Scientist: The target is a DnaJ domain-containing protein from Eubacteriales: MISDLKRKLRQLKKMEDQIRFFNSFISRNKQYIWDQYFSTKDIDDNSVKYNMKYLMELDRDKLKEVFEEYFIHVYYQLYKENGILTDSVYNIDLLTDLGLPPNADLESLKHKFRELAKLHHPDQGGDKDKFIDILNKYKILISDATERNSDN

The starting minibinder is: SEEEFYREYLRAYREGLRREREAEKRGDSASLDAYLDGRLELGRIFVRARMEAGLSLEELLRGYRRAIREA

The predicted pose of the binder on its target:
Amino acid sequence: MISDLKRKLRQLKKMEDQIRFFNSFISRNKQYIWDQYFSTKDIDDNSVKYNMKYLMELDRDKLKEVFEEYFIHVYYQLYKENGILTDSVYNIDLLTDLGLPPNADLESLKHKFRELAKLHHPDQGGDKDKFIDILNKYKILISDATERNSDN
Amino acid sequence: SEEEFYREYLRAYREGLRREREAEKRGDSASLDAYLDGRLELGRIFVRARMEAGLSLEELLRGYRRAIREA
């Protein structure tokens, strides 16, 4: 259980190193998103977003959501470090909560919202609190996109 | 080319989803491992397109967004 989780977490860090640093040993100042998110040192390390104690309580689907959030931030940091996101900025935390890549465009955002709204709509038996949360996050992101393209 | 990256990325993404669903039959740990293996392959495709094929990050971004939208 915990050894399997540690193995997966160590795999995530190796993947970040490949994606962001090309497995290079040159930089001693690598700043991993992984170090903000996870720890394999202590089960209850409170300096990270998701310690192993918390992760061990999650079912598969929720643990996958955590890993997906982590990867979205890894790609966001890669794009930010290379100057790509200066002209297409959406709130990365809101994009992550909606399961969108950090470079999502307006059409992708609308498509994802429609999918999530269908899934969680109260009229179809969905969780009302989750639906309201999704709608609020979508309104914020759409407001930012409309502001960029509007003469308001 | 951006089109070649998009097609390769999308194909790998769909294959990763298929393998993840097959792995569900073996349990939650296997399903998560298949997910991670899929992510590793996607990362390799991204890095190869950037470093070997010389695509700009804007080209990669467009191809990536297109692939995720269509998956």

Colleague: All structures and binding effects here are computed predictions, not measurements.

Scientist: With the starting design as the reference, what does F46V in helix 2 do?

Colleague: Predicted binding is about unchanged. Phenylalanine lies against the target's Tyr75, Leu78 and Tyr79, while the smaller valine reaches only Tyr79. The ring seems dispensable here, but the mutation is not kept.

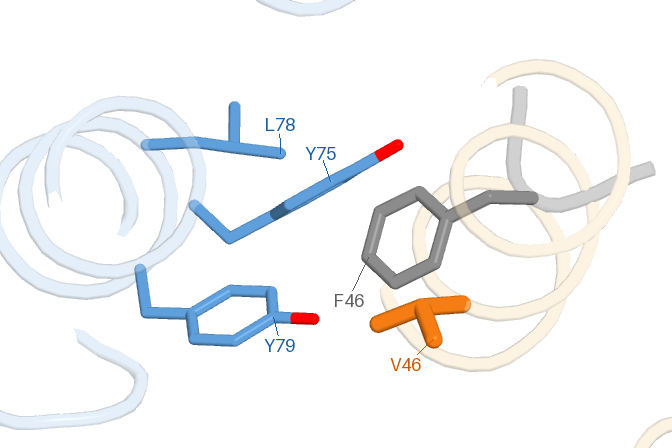
F46V, with the old side chain gray, the new one orange, and target Tyr75, Leu78 and Tyr79 blue. Here and below, any dashes link polar atoms that lie close in one sampled model; the text follows the consensus of the predictions, so the two can differ.

Scientist: And Y35K, in the same helix?

Colleague: Computed binding goes down sharply. Tyrosine rests against target Lys64, Phe67, Glu68 and Phe71 and hydrogen-bonds to Glu68. The lysine candidate cannot be placed reliably, probably because a flexible, charged chain replaces a ring suited to those aromatic neighbours.

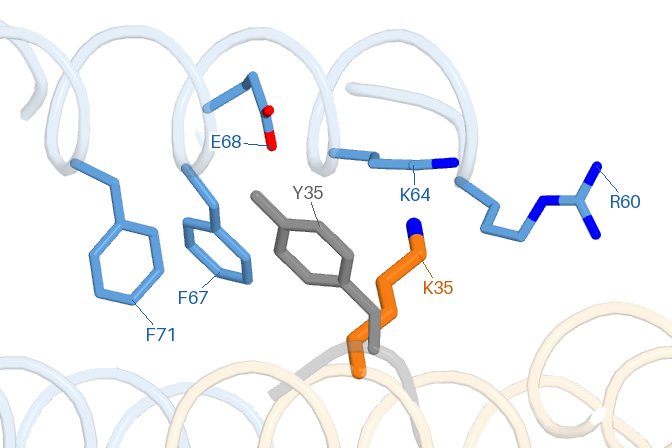
Y35K laid onto the reference pose, with target Lys64, Phe67, Glu68 and Phe71.

Scientist: What about I68K in helix 3?

Colleague: Predicted binding stays much the same. Isoleucine has no steady target contact and lysine only grazes target Asn103, suggesting a peripheral position. The reference stands.

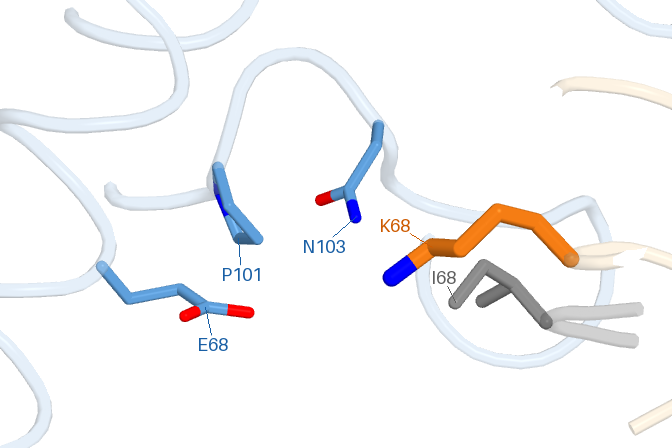
I68K with target Glu68, Pro101 and Asn103.

Scientist: How do S31Q and F46V fare together in helix 2?

Colleague: This candidate underperforms in silico. Binder Ser31 originally brushes target Arg60, and the double mutant has no dependable placement. Since F46V alone is neutral, the glutamine is implicated, either by itself or in combination.

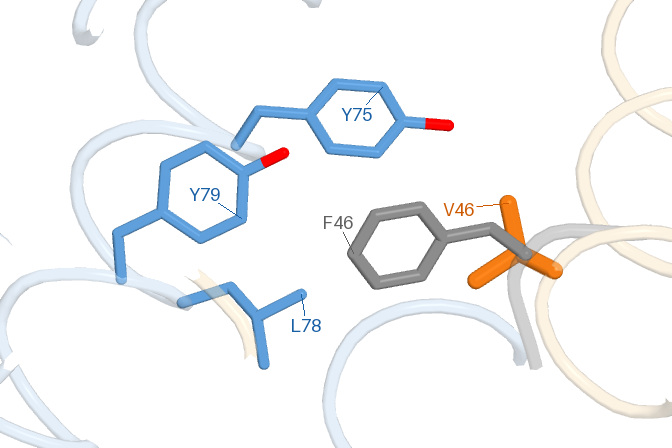
F46V from the double mutant, laid onto the reference pose, with target Tyr75, Leu78 and Tyr79.

Scientist: What happens with E20Y in helix 1?

Colleague: Computed binding hardly moves, so the glutamate stays. Tyrosine gives up a salt bridge to target Lys64 but lies against it and Arg60, hydrogen-bonding to the latter. The trade appears even.

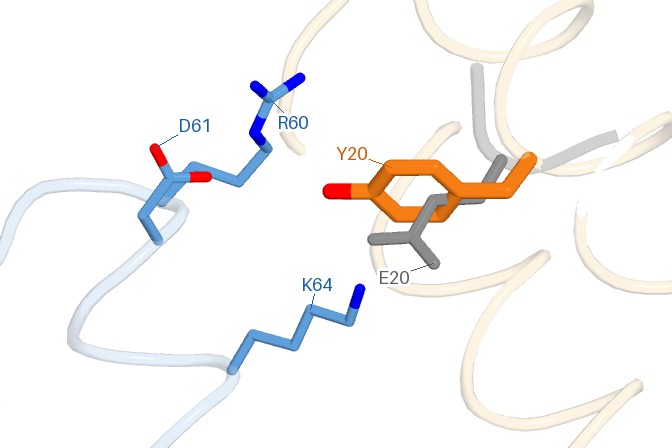
E20Y with target Arg60, Asp61 and Lys64.

Scientist: And L32D in helix 2?

Colleague: Predicted binding is weaker. Leucine nestles among target Lys8, Arg60, Leu63, Lys64 and Phe67. The mutant's placement is uncertain, but burying a short, charged aspartate beside Leu63 and Phe67 is probably costly despite the positive charges nearby.

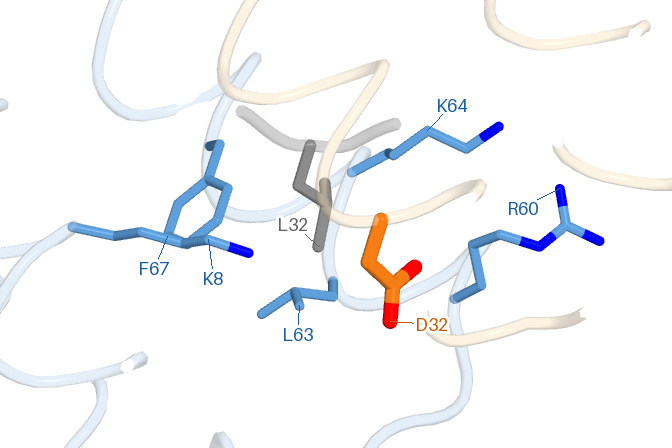
L32D with target Lys8, Arg60, Leu63, Lys64 and Phe67.

Scientist: What does R65K do in helix 3?

Colleague: It leaves predicted binding essentially unchanged and is not adopted. Arginine hydrogen-bonds to the backbone of target Asn103 and touches Asp105, whereas lysine simply rests against Asn103. Those arginine contacts seem to add little.

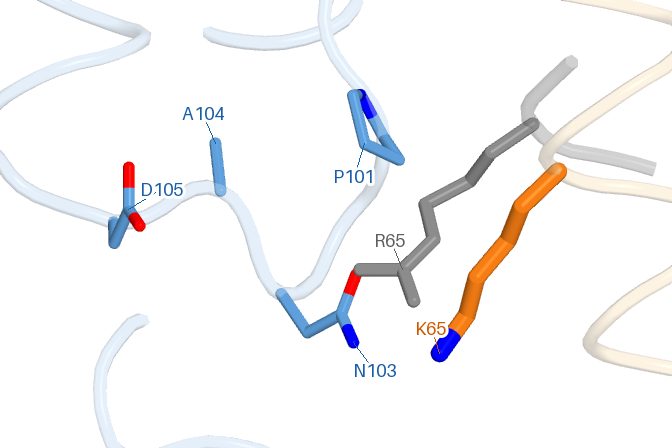
R65K with target Pro101, Asn103 and Asp105.

Scientist: And L61R, a turn earlier in that helix?

Colleague: Predicted binding is greatly improved, and this candidate becomes the reference. Leucine touches target Tyr79 and Asn103, while arginine keeps only Tyr79. Binder Glu58 now meets target Ile84, and binder Tyr64 and Arg65 leave target Pro101 and Asp105. Helix 3 may settle differently, though these contacts do not explain so large a gain.

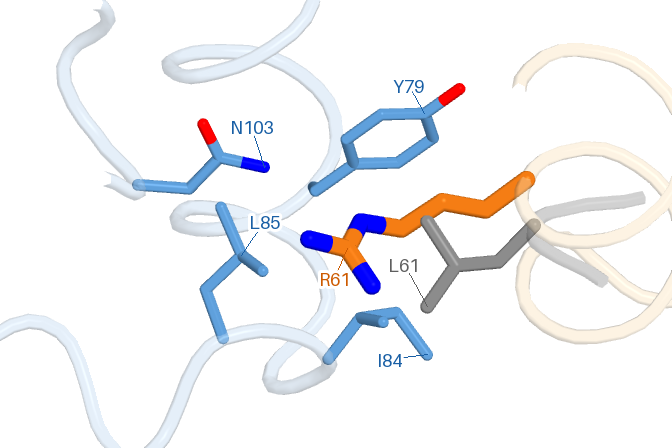
L61R with target Tyr79, Ile84 and Asn103.

Scientist: How about D33F in helix 2?

Colleague: Computed binding goes up, so the reference now carries D33F and L61R. Aspartate forms salt bridges with target Arg7 and Lys8 but sits near the like-charged Asp4. Phenylalanine instead lies against Asp4, Leu5 and Lys8, plausibly relieving repulsion while covering more surface. Binder Ser29 loses its hydrogen bonds, but binder Ser31 gains one to target Arg60, and binder Asp37 takes over the salt bridge to target Lys8.

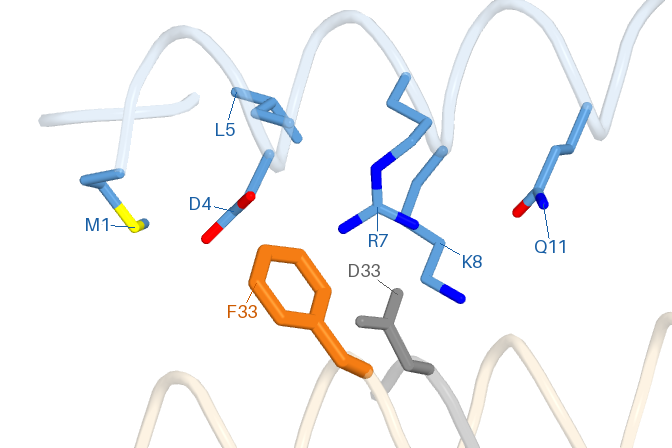
D33F with target Asp4, Leu5, Arg7 and Lys8.

Scientist: What comes of pairing R39V and V47L in helix 2?

Colleague: That candidate is expected to be a much weaker binder. Both positions keep their target partners, Phe71 for residue 39 and Gln18 and Ile19 for residue 47. However, binder Tyr35 loses its hydrogen bond to target Glu68 and its packing against Glu68 and Phe71. That indirect loss may be the cause, but neither mutation can be singled out.

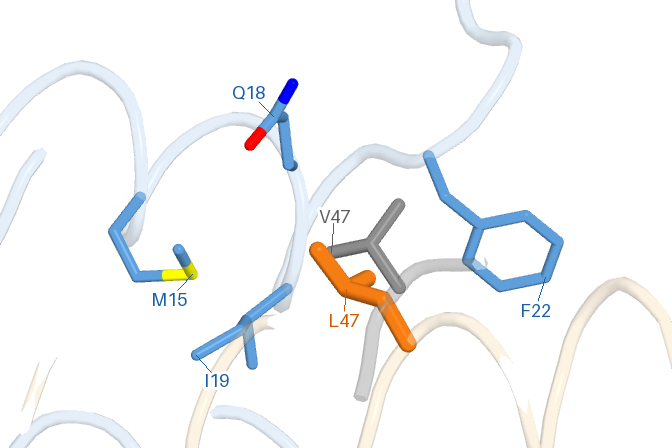
V47L with target Met15, Gln18, Ile19 and Phe22.

Scientist: And L40A in helix 2 with L60F in helix 3?

Colleague: Predicted binding is greatly reduced, with no reliable bound arrangement. Binder Leu40 covers target Gln11, Leu12 and Met15, while binder Leu60 only skims target Tyr79. Alanine could leave a gap, or phenylalanine could crowd its neighbours; the pair cannot distinguish these.

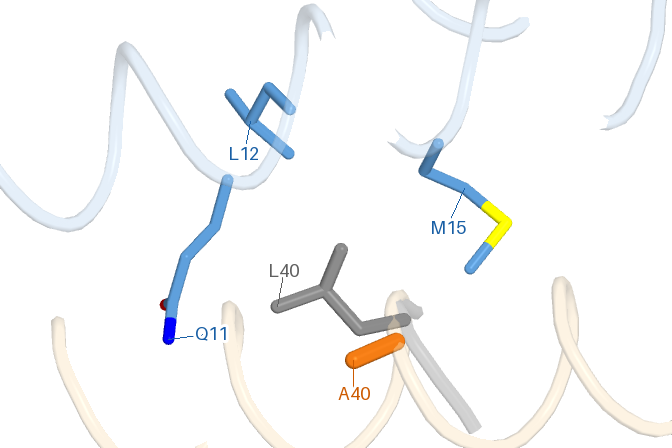
L40A laid onto the reference pose, with target Gln11, Leu12 and Met15.

Scientist: Back in helix 1, what about E20R?

Colleague: Computed binding goes down steeply. In this reference, glutamate forms salt bridges with target Arg60 and Lys64, and the arginine candidate cannot be confidently positioned. Because neutral tyrosine is tolerated in the starting design, repulsion between positive charges is a likelier cause than the lost bridges alone.

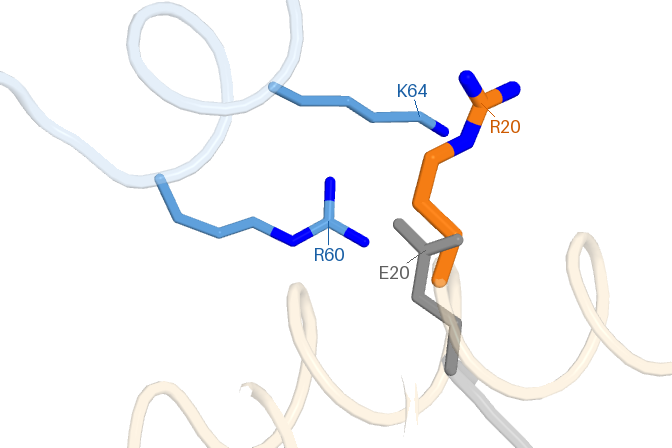
E20R laid onto the reference pose, with target Arg60 and Lys64.

Scientist: How does G43K in helix 2 fare?

Colleague: It badly underperforms in silico. Glycine makes only glancing contact with target Met15, Ile19 and Tyr75. No trustworthy placement emerges for lysine, which probably lacks room and brings charge to a largely nonpolar patch.

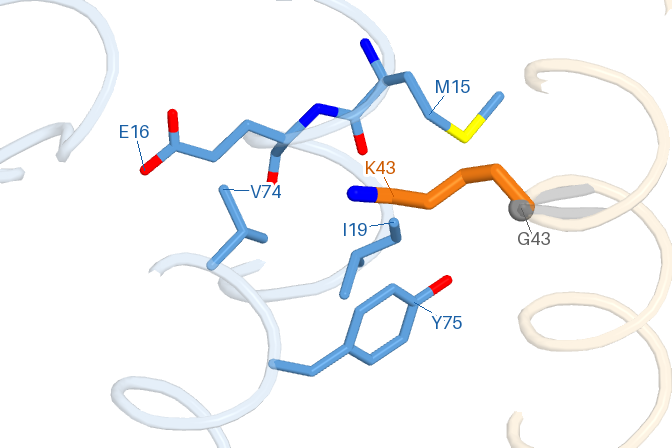
G43K laid onto the reference pose, with target Met15, Ile19 and Tyr75.

Scientist: What does R61W do in helix 3?

Colleague: Predicted binding is reduced. Tryptophan preserves the packing and backbone hydrogen bond with target Tyr79 and even adds Val89, so the contacts do not explain the decline.

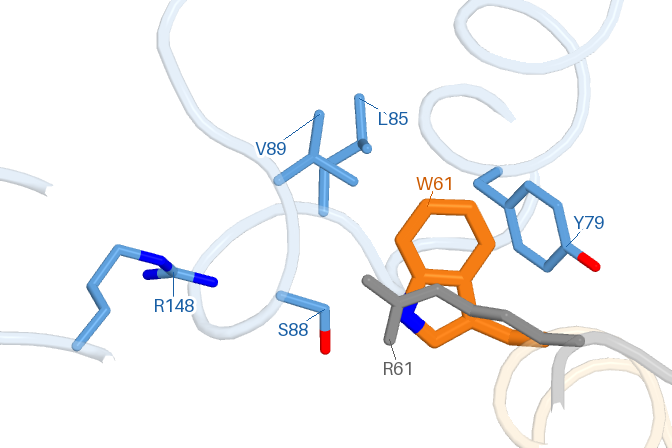
R61W with target Tyr79, Leu85 and Val89.

Scientist: And R61M?

Colleague: This is also expected to be a weaker binder. Methionine touches target Tyr79, Ile84 and Asn103, with a backbone hydrogen bond to Asn103, but binder residues 57 and 61 lose theirs to target Tyr79. Arginine outranks leucine, tryptophan and methionine, hinting that its charge or polarity matters, although no salt bridge appears.

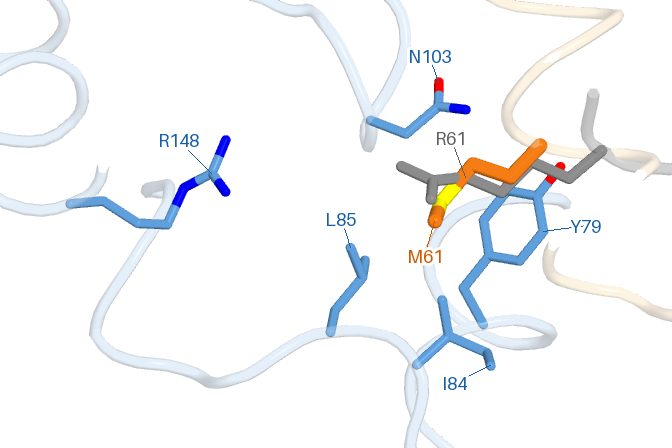
R61M with target Tyr79, Ile84 and Asn103.

Scientist: What about L57E in the same helix?

Colleague: Predicted binding is far weaker. Leucine sits among target Leu78, Tyr79, Asn82 and Ile84. The glutamate candidate's position is unresolved, but a carboxylate presumably suits this mostly hydrophobic patch poorly.

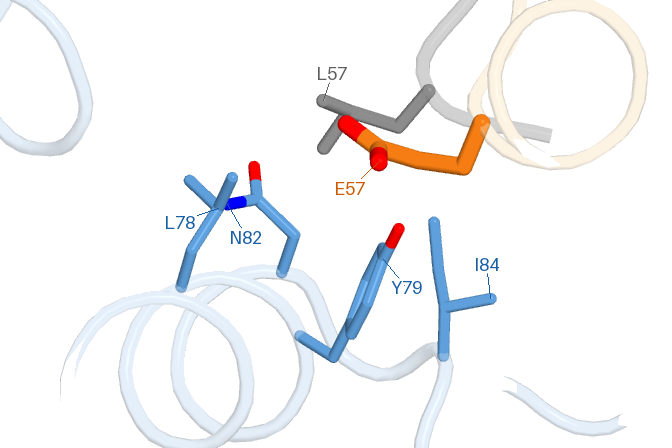
L57E with target Leu78, Tyr79, Asn82 and Ile84.

Scientist: And M51K in helix 2 with Y64R in helix 3?

Colleague: The pair outperforms the reference in silico, and both are kept. Lysine retains methionine's contact with target Phe22, while residue 64 shifts from target Tyr79 to Tyr75. Target Glu68 gains a salt bridge from binder Arg39 and a hydrogen bond to its backbone from binder Tyr35. Binder Arg61 reaches target Ile84, as binder Leu57 loses target Tyr79 and Ile84. The added polar contacts may help, but neither mutation can take the credit alone.

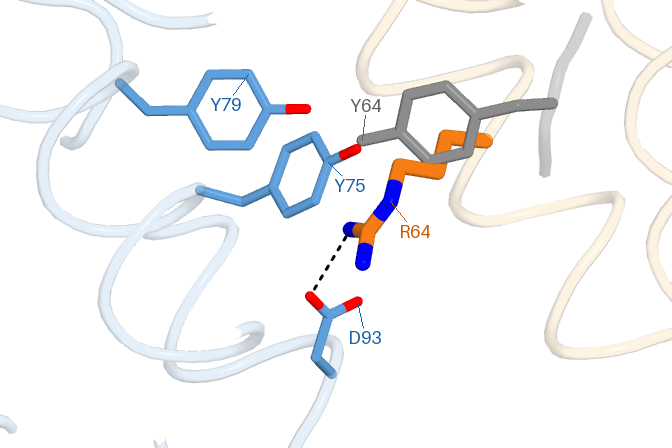
Y64R with target Tyr75, Tyr79 and Asp93.

Scientist: Which candidate is best overall?

Colleague: The one carrying D33F, M51K, L61R and Y64R. Its predicted binding is far stronger than the starting design's, and its interface is modelled with confidence: SEEEFYREYLRAYREGLRREREAEKRGDSASLFAYLDGRLELGRIFVRARKEAGLSLEELRRGRRRAIREA

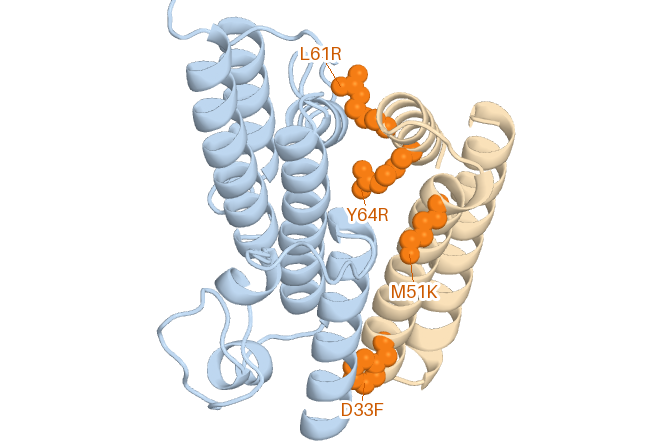
The final complex, with the target pale blue, the binder pale orange, and the side chains changed by D33F, M51K, L61R and Y64R as orange spheres.

Scientist: So what does this target want from a binder?

Colleague: The predictions favor a hydrophobic face along binder helix 2: Leu32 against target Leu63 and Phe67, Leu36 against target Phe67 and Phe71, and Leu40 against target Leu12 and Met15. Binder Tyr35 supplies both a ring for packing and a hydrogen bond to target Glu68. Binder position 33 does better with phenylalanine than aspartate, and position 43 probably needs to stay small.

Around that face, the modelled charges are complementary. Binder Glu20 and Glu24 pair with target Lys64 and Arg60, binder Asp37 with target Lys8, and binder Arg39 with target Glu68. Near the target's Leu78, Tyr79 and Ile84, the predictions favor binder Leu57 and Arg61, and they support binder Lys51 and Arg64 as a pair.

They argue against charged side chains at binder positions 32, 35, 43 and 57, positive charge at 20, and hydrophobic replacements at 61. The pairs S31Q with F46V, R39V with V47L, and L40A with L60F are also disfavored. Binder positions 46, 65 and 68 look more forgiving, at least for single mutations in the starting design.